The target is an (S)-ureidoglycine aminohydrolase cupin domain-containing protein.

Target sequence: MPGLIRKSFDSPEETRPFEDGKGQLQLVHMEGGGVGRATFEPGWKWSEHVKPIAQTDSCQAAHKGYFVSGRMKVVMDDGEEMEYGPGDFAVIPPGHDAWTVGDEACVVIDWQGFSDYAKR

Starting minibinder sequence: SEDEEFYEALEMLSEKELRAIMAELGLSEEEINAMLRVMLAFYLLRREGEKGMTIKTAKKVVGMFFPGEEERMEAKFEKAVKRIIEKKKEKLAS

This is the structural model for those sequences.
């Protein structure tokens, strides 16, 4: 019997790699919206690995996310900053830079902001 | 556990059935869409062995979609989860 979900992040409907192999966004769609899983490798930084794709001064995506693993630092254009780790919820407004903290990949589920994220 | 029962229910029930259950609870189309997207993430993560997203966590995420209404939406999500688990049990008994 088919259930709600016959989808997998490992067989996503779309994958958008970041520059220099520093990670990817994997998208799964459904009616009424979808969900993304972003994997940010160690050494990832938006202004280095996504900015060349986005071509904006800072990330203009608004995010609603859940941090599965790893850690990330986010700095807003006005200088406000926050560090997120496993189990954290994040509502991140447009206008920021961000980077993976430490030696582990940062894995984030994102319900908002993936529509144009790293879209070539 | 309730998390495992919910996971099994999401694996068994179709999106159409889940929407119908939530509509019977009086949820709006916007509320149903938000809940389904959170349920999708819950299911996919657990299918891959990532158990950090629990029902408790998922309801908090639903609340984030509705600023100022977080407690109300969390309560509605909990009711939806229980009804969805009940529906799975009803289908298995038939």
């Amino acid at each position: 019997m088919p259930g709600l979900i016959r989808k997998s992040f490992d067989s996503p409907e779309e994958t958008r790699p970041f520059e220099d192999g520093k990670g990817q966004l994997q998208l799964v769609h459904m009616e009424g919206g979808g969900v993304g899983r972003a994997t940010f490798e160690p050494g990832w930084k938006w202004s280095e690995h996504v900015k060349p794709i986005a071509q904006t001064d800072s990330c203009q995506a608004a995010h609603k996310g859940y941090f599965v693993s790893g850690r990330m630092k986010v700095v807003m254009d006005d200088g406000e900053e926050m560090e997120y780790g496993p189990g954290d919820f994040a509502v991140i407004p447009p206008g920021h830079d961000a980077w993976t903290v430490g030696d582990e990949a940062c894995v984030v589920i994102d319900w908002q902001g993936f529509s144009d994220y790293a879209k070539r | 556990s309730e998390d495992e029962e919910f996971y099994e229910a999401l694996e068994m029930l179709s999106e159409k059935e889940l929407r119908a259950i939530m509509a019977e609870l009086g949820l709006s189309e916007e509320e149903i869409n938000a809940m389904l997207r959170v349920m999708l993430a819950f299911y996919l993560l657990r299918r891959e062995g990532e158990k950090g997203m629990t029902i408790k966590t998922a309801k908090k995420v639903v609340g984030m979609f509705f600023p100022g209404e977080e407690e109300r939406m969390e309560a509605k999500f909990e009711k939806a989860v229980k009804r969805i688990i009940e529906k799975k049990k009803e289908k298995l008994a038939s």

All structures and binding outcomes here are computed predictions, not experimental measurements.

## Candidate 1

Leu36Phe/Phe65Met/Lys88Met is predicted to bind far more weakly than the starting design, which remains the running best. Originally, binder Leu36 rests against target Met30 and binder Phe65 against target Trp111, while Lys88 has no stable contact. The candidate cannot be placed reliably on the target, so contacts cannot explain the loss.

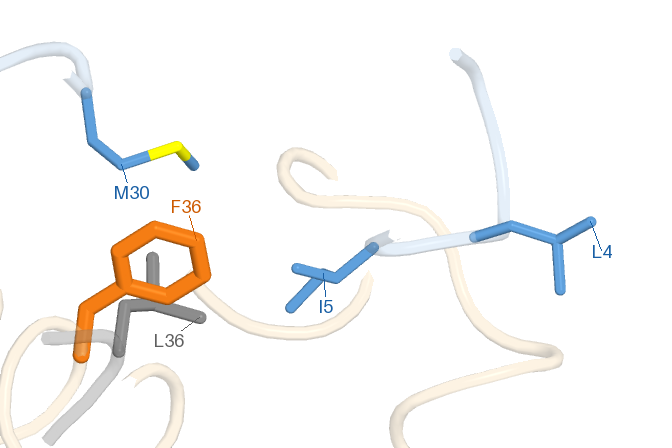
Leu36Phe near target Leu4, Ile5 and Met30, with the old side chain gray, the new one orange and target residues blue. Here and below, any dashes link polar atoms that lie close in one sampled model; only those that persist from model to model count as bonds in the text.

## Candidate 2

Ser14Thr/Arg37Gly/Val61Ile is predicted to bind more tightly and becomes the running best. In binder helix 3, Gly37 gives up arginine's contacts with target Met30, Gly33 and Gly34 but keeps a backbone hydrogen bond to Trp111. In helix 4, the larger Ile61 reaches target Tyr66 as well as Phe89 and Trp111. Binder position 14 stays peripheral. Less crowding or fuller hydrophobic packing may outweigh two backbone hydrogen bonds lost at the target's N-terminus.

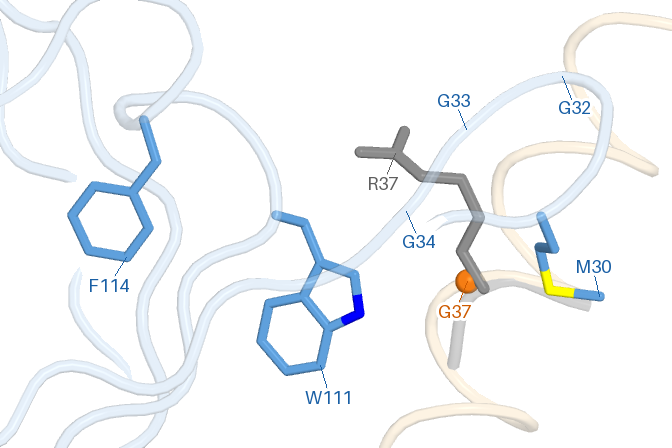
Arg37Gly with target Met30, Gly33, Gly34 and Trp111.

## Candidate 3

With Arg19Phe/Ile61Val/Phe65Leu, predicted binding is much weaker, and the running best stands. Binder Phe19 cannot make arginine's hydrogen bond to the backbone of target Glu31. Binder Leu65 loses target Trp111, while Val61 retains all three aromatic partners. Either loss could contribute.

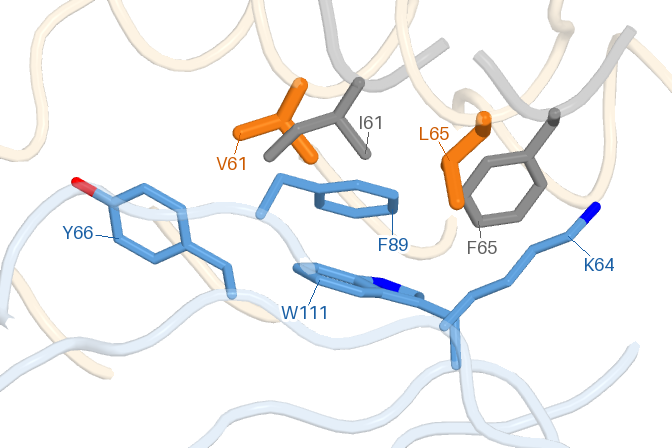
Ile61Val/Phe65Leu with target Lys64, Tyr66, Phe89 and Trp111.

## Candidate 4

Glu50Tyr tightens predicted binding and is carried forward. Glutamate in this binder loop contacts only target Val68. Tyrosine keeps that contact, lies against target Tyr66 and hydrogen bonds to it. A ring with a polar tip probably suits this largely hydrophobic strand surface better than a carboxylate.

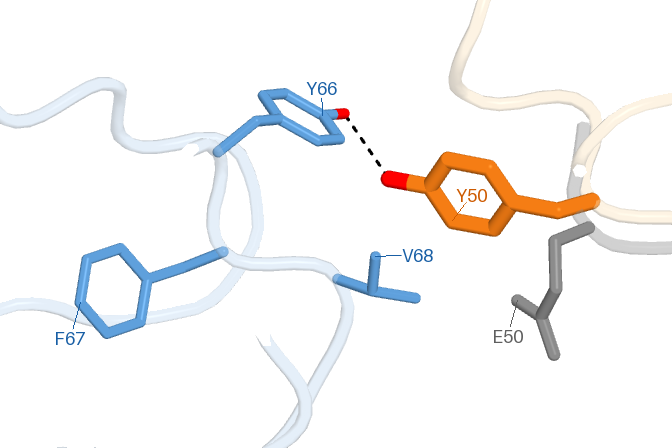
Glu50Tyr with target Tyr66, Phe67 and Val68.

## Candidate 5

Thr14Asn/Asn33Thr/Tyr50Leu is predicted to bind more weakly and is set aside. Binder Leu50 still meets target Val68 but loses both interactions with Tyr66. Binder Thr33 only grazes target Gly32, and position 14 remains marginal. Losing Tyr66 is a plausible cause, although backbone hydrogen bonds to target Gly3 and Leu4 also disappear.

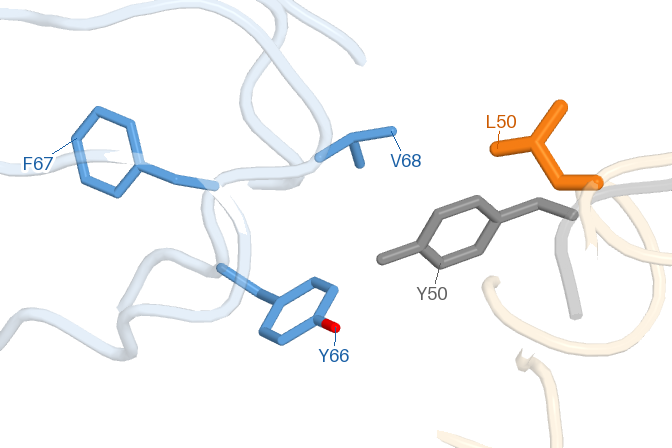
Tyr50Leu with target Tyr66, Phe67 and Val68.

## Candidate 6

Predicted binding falls sharply with Glu15Pro/Gly37Arg/Tyr50Phe, which is not kept. Binder Pro15 loses a hydrogen bond to the backbone of target Glu31, and binder Phe50, lacking the hydroxyl, no longer engages target Tyr66. The binder's restored Arg37 adds hydrogen bonds to the target backbone at Gly34 and Trp111, so added contacts at one position do not ensure a gain overall.

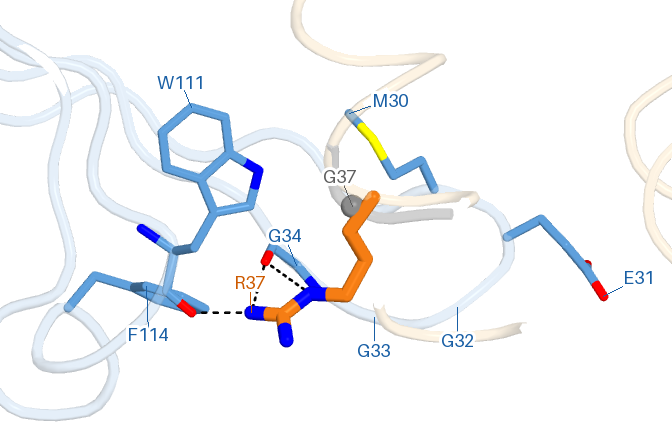
Gly37Arg with target Gly32, Gly33, Gly34 and Trp111.

## Candidate 7

Phe65Leu alone is predicted to bind far more weakly and is dropped. At this helix 4 position, leucine keeps target Lys64 and Phe89 but loses Trp111. Binder Tyr50 also parts from target Tyr66. The shorter, branched side chain apparently cannot span the aromatic patch, which may also account for much of candidate 3's decline.

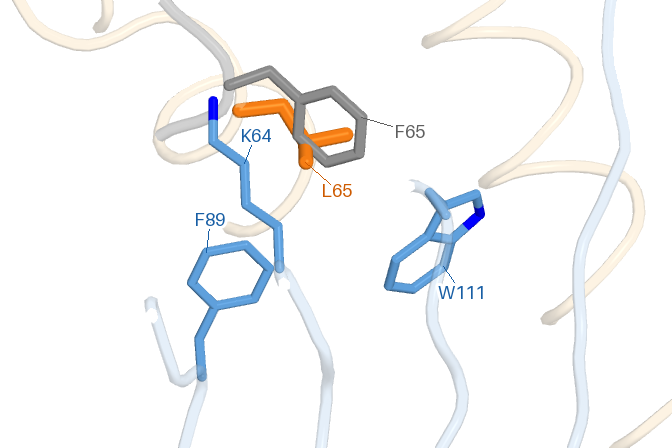
Phe65Leu with target Lys64, Phe89 and Trp111.

## Candidate 8

Leu10Phe/Ala41Leu/Phe65Glu gives much weaker predicted binding, leaving the running best in place. Beforehand, binder Leu10 lies against target Leu4, and binder Ala41 and Phe65 both touch target Trp111. No dependable binding arrangement emerges afterward, so harm from bulk or charge beside the tryptophan is only a conjecture.

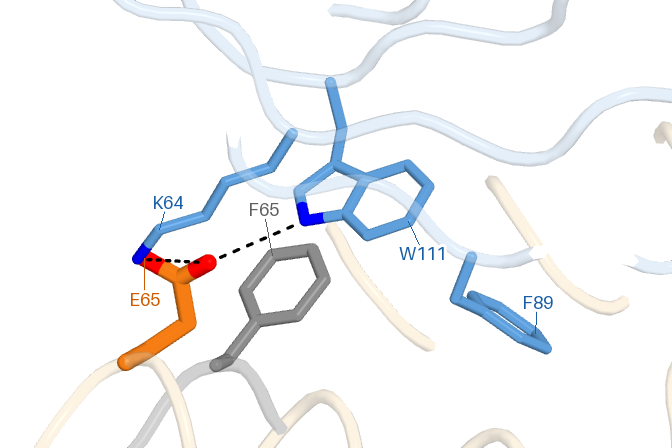
Phe65Glu with target Lys64, Phe89 and Trp111.

## Candidate 9

Arg19Leu/Asn33Thr/Leu44Asn is predicted to bind more weakly and is not retained. Binder Leu19 loses the hydrogen bond to target Glu31, while Thr33 maintains contact with target Gly32. In helix 3, Asn44 hydrogen bonds to the backbone of target Lys7 and keeps Phe9, but gives up Ser8 and Val28. A polar amide may be a poor substitute in this partly hydrophobic site.

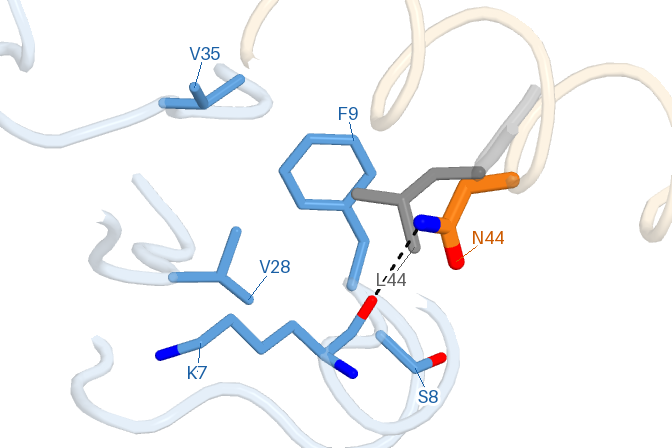
Leu44Asn with target Lys7, Ser8, Phe9 and Val28.

## Candidate 10

Glu11Ser/Leu36Phe/Phe65Met is predicted to bind more tightly and takes over as the running best. Binder Phe36 bridges target Leu4 and Met30, where leucine reached only Met30. The binder's flexible Met65 preserves contact with target Phe89 and Trp111, and its backbone hydrogen bonds to target Lys64. Binder Ser11 loses a backbone hydrogen bond to target Gly3, while binder Arg19 gains a salt bridge with target Glu31.

Two of these changes also appear in candidate 1, which suggests that their effect depends on the surrounding sequence.

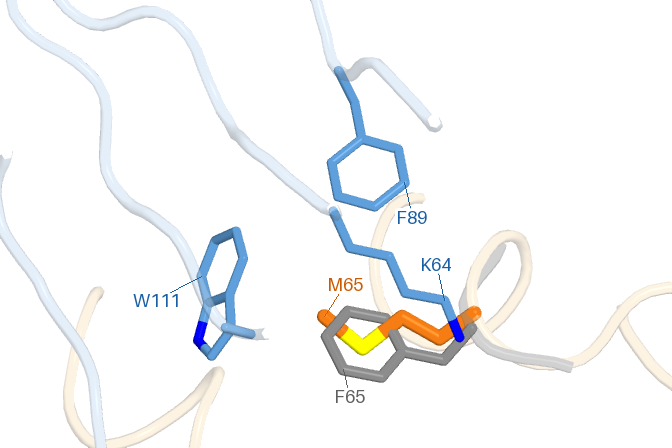
Phe65Met with target Lys64, Phe89 and Trp111.

## Candidate 11

A large drop in predicted binding follows Gly37Ala/Val38Ile/Arg47Glu, and the changes are discarded. In binder helix 3, Ala37 adds packing against target Met30 and Trp111, and Ile38 stays on Trp111. Binder Glu47 loses arginine's hydrogen bond to the backbone of target Lys7. Crowding near the tryptophan and the charge reversal are both possible causes.

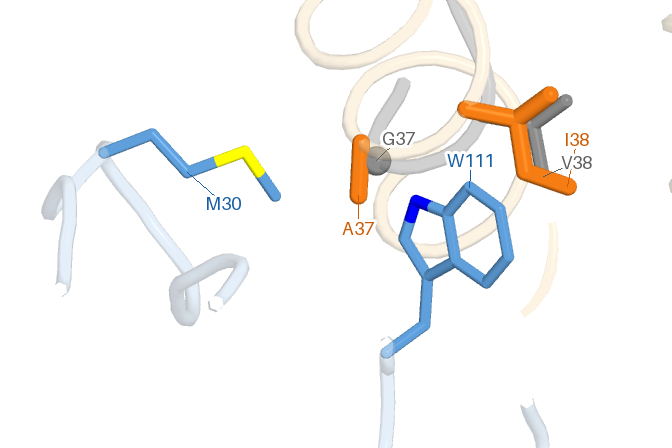
Gly37Ala/Val38Ile with target Met30 and Trp111.

## Candidate 12

Arg47Tyr weakens predicted binding, so arginine stays. The hydrogen bond to the backbone of target Lys7 disappears, and tyrosine merely brushes target Ser8. A rigid, neutral ring seems less suited to this target loop than a flexible, positive side chain.

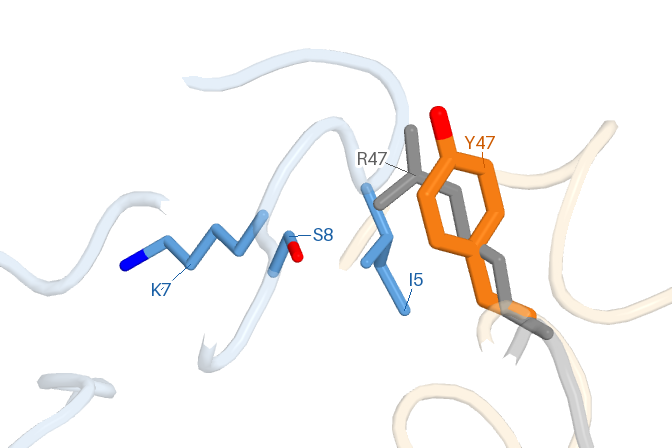
Arg47Tyr with target Ile5, Lys7 and Ser8.

## Candidate 13

Leu27Val/Glu71Lys/Lys88Met leaves predicted binding about the same and is not adopted. Binder position 27 lies in a loop, and positions 71 and 88 in helix 5. None contacts the target consistently before or after, which probably explains why even a charge reversal is tolerated.

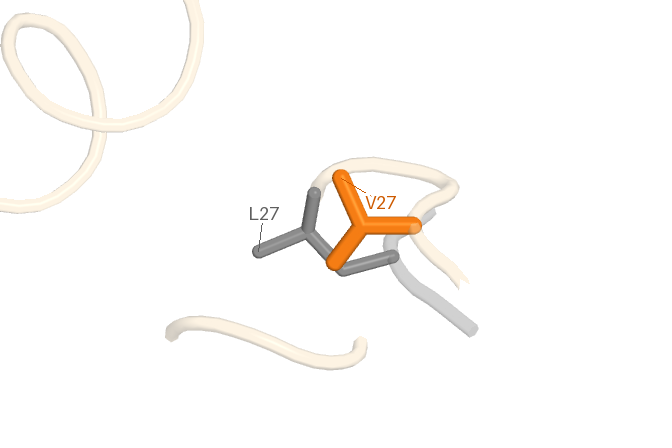
Leu27Val, with no target residue close enough to draw.

## Candidate 14

Met12Val/Asn33Gly/Leu44Ile is predicted to bind far more weakly, and the running best holds. Binder position 12 remains peripheral, Gly33 loosens contact with target Gly32, and Ile44 keeps all of leucine's partners. The salt bridge from binder Arg19 to target Glu31 is lost. These differences hardly explain so large a drop; glycine and β-branched isoleucine may destabilize helix 3.

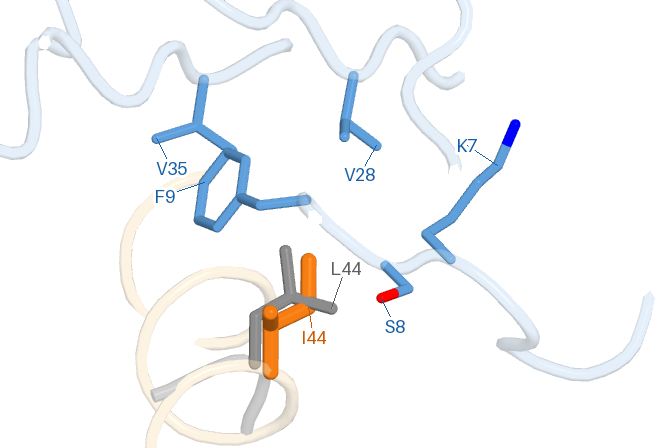
Leu44Ile with target Lys7, Ser8, Phe9 and Val28.

## Candidate 15

With Lys88Met alone, predicted binding is essentially unchanged, and lysine is retained. Neither side chain engages the target from helix 5, making this change an unlikely source of the loss in candidate 1.

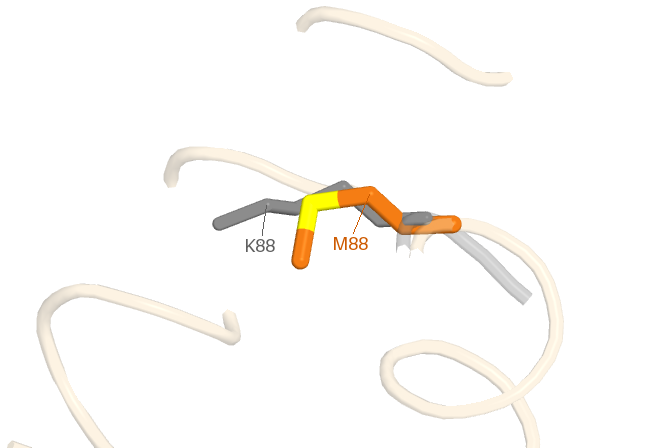
Lys88Met, with no target residue within drawing range.

## Candidate 16

The reversion Phe36Leu is predicted to bind more weakly, so phenylalanine remains. Leucine holds target Met30 but no longer reaches Leu4. This isolated change supports a contribution from binder Phe36 to candidate 10, probably because its ring covers both hydrophobic side chains.

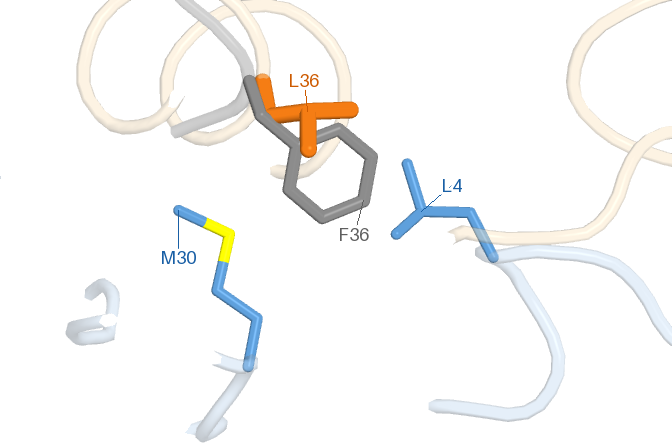
Phe36Leu with target Leu4 and Met30.

## Candidate 17

Arg47Lys makes little difference to predicted binding, and the running best is kept. Lysine only skims target Lys7 and lacks arginine's hydrogen bond to its backbone. Since tyrosine also loses that bond but fares worse, positive charge or flexibility may matter more here than the bond itself.

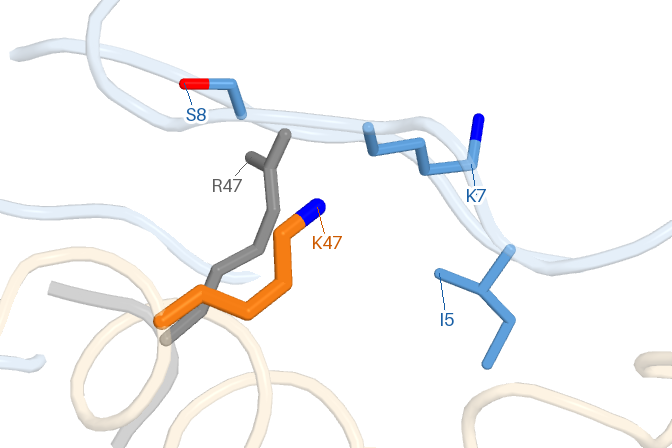
Arg47Lys with target Ile5, Lys7 and Ser8.

## Final design and interface preferences

The best design overall is candidate 10, which carries Glu11Ser/Ser14Thr/Leu36Phe/Arg37Gly/Glu50Tyr/Val61Ile/Phe65Met and is predicted to bind far more tightly than the starting design, with a confidently modelled interface.

Final sequence: SEDEEFYEALSMLTEKELRAIMAELGLSEEEINAMFGVMLAFYLLRREGYKGMTIKTAKKIVGMMFPGEEERMEAKFEKAVKRIIEKKKEKLAS

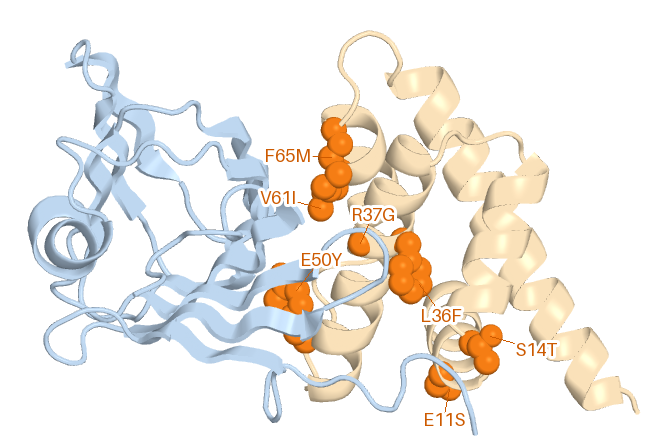
The final complex, with the target pale blue, the binder pale orange and side chains that differ from the start as orange spheres.

The predictions favor hydrophobic coverage of two target regions. On the strand surface formed by target Tyr66, Val68, Phe89 and Trp111, they favor tyrosine at binder position 50 and a side chain at 65 that reaches the tryptophan, as methionine and phenylalanine do. Isoleucine at 61 and glycine at 37 accompany a gain, though neither is tested alone. Across target Leu4, Phe9, Val28 and Met30, binder helix 3 supplies the preferred Phe36 alongside Leu40, Tyr43 and Leu44.

Around these regions, the favored design pairs the backbone of binder Leu10 with target Leu4, and forms salt bridges from binder Arg19 and Glu48 to target Glu31 and Arg37, respectively. Either arginine or lysine serves at binder position 47.

In the binder backgrounds tested, the predictions disfavor leucine at 36 or 65 and tyrosine at 47. Less directly, combined changes argue against added bulk or charge beside target Trp111, replacement of binder Arg19, Leu44 or Tyr50, and a negative charge at 47. Changes away from the interface offer no predicted gain.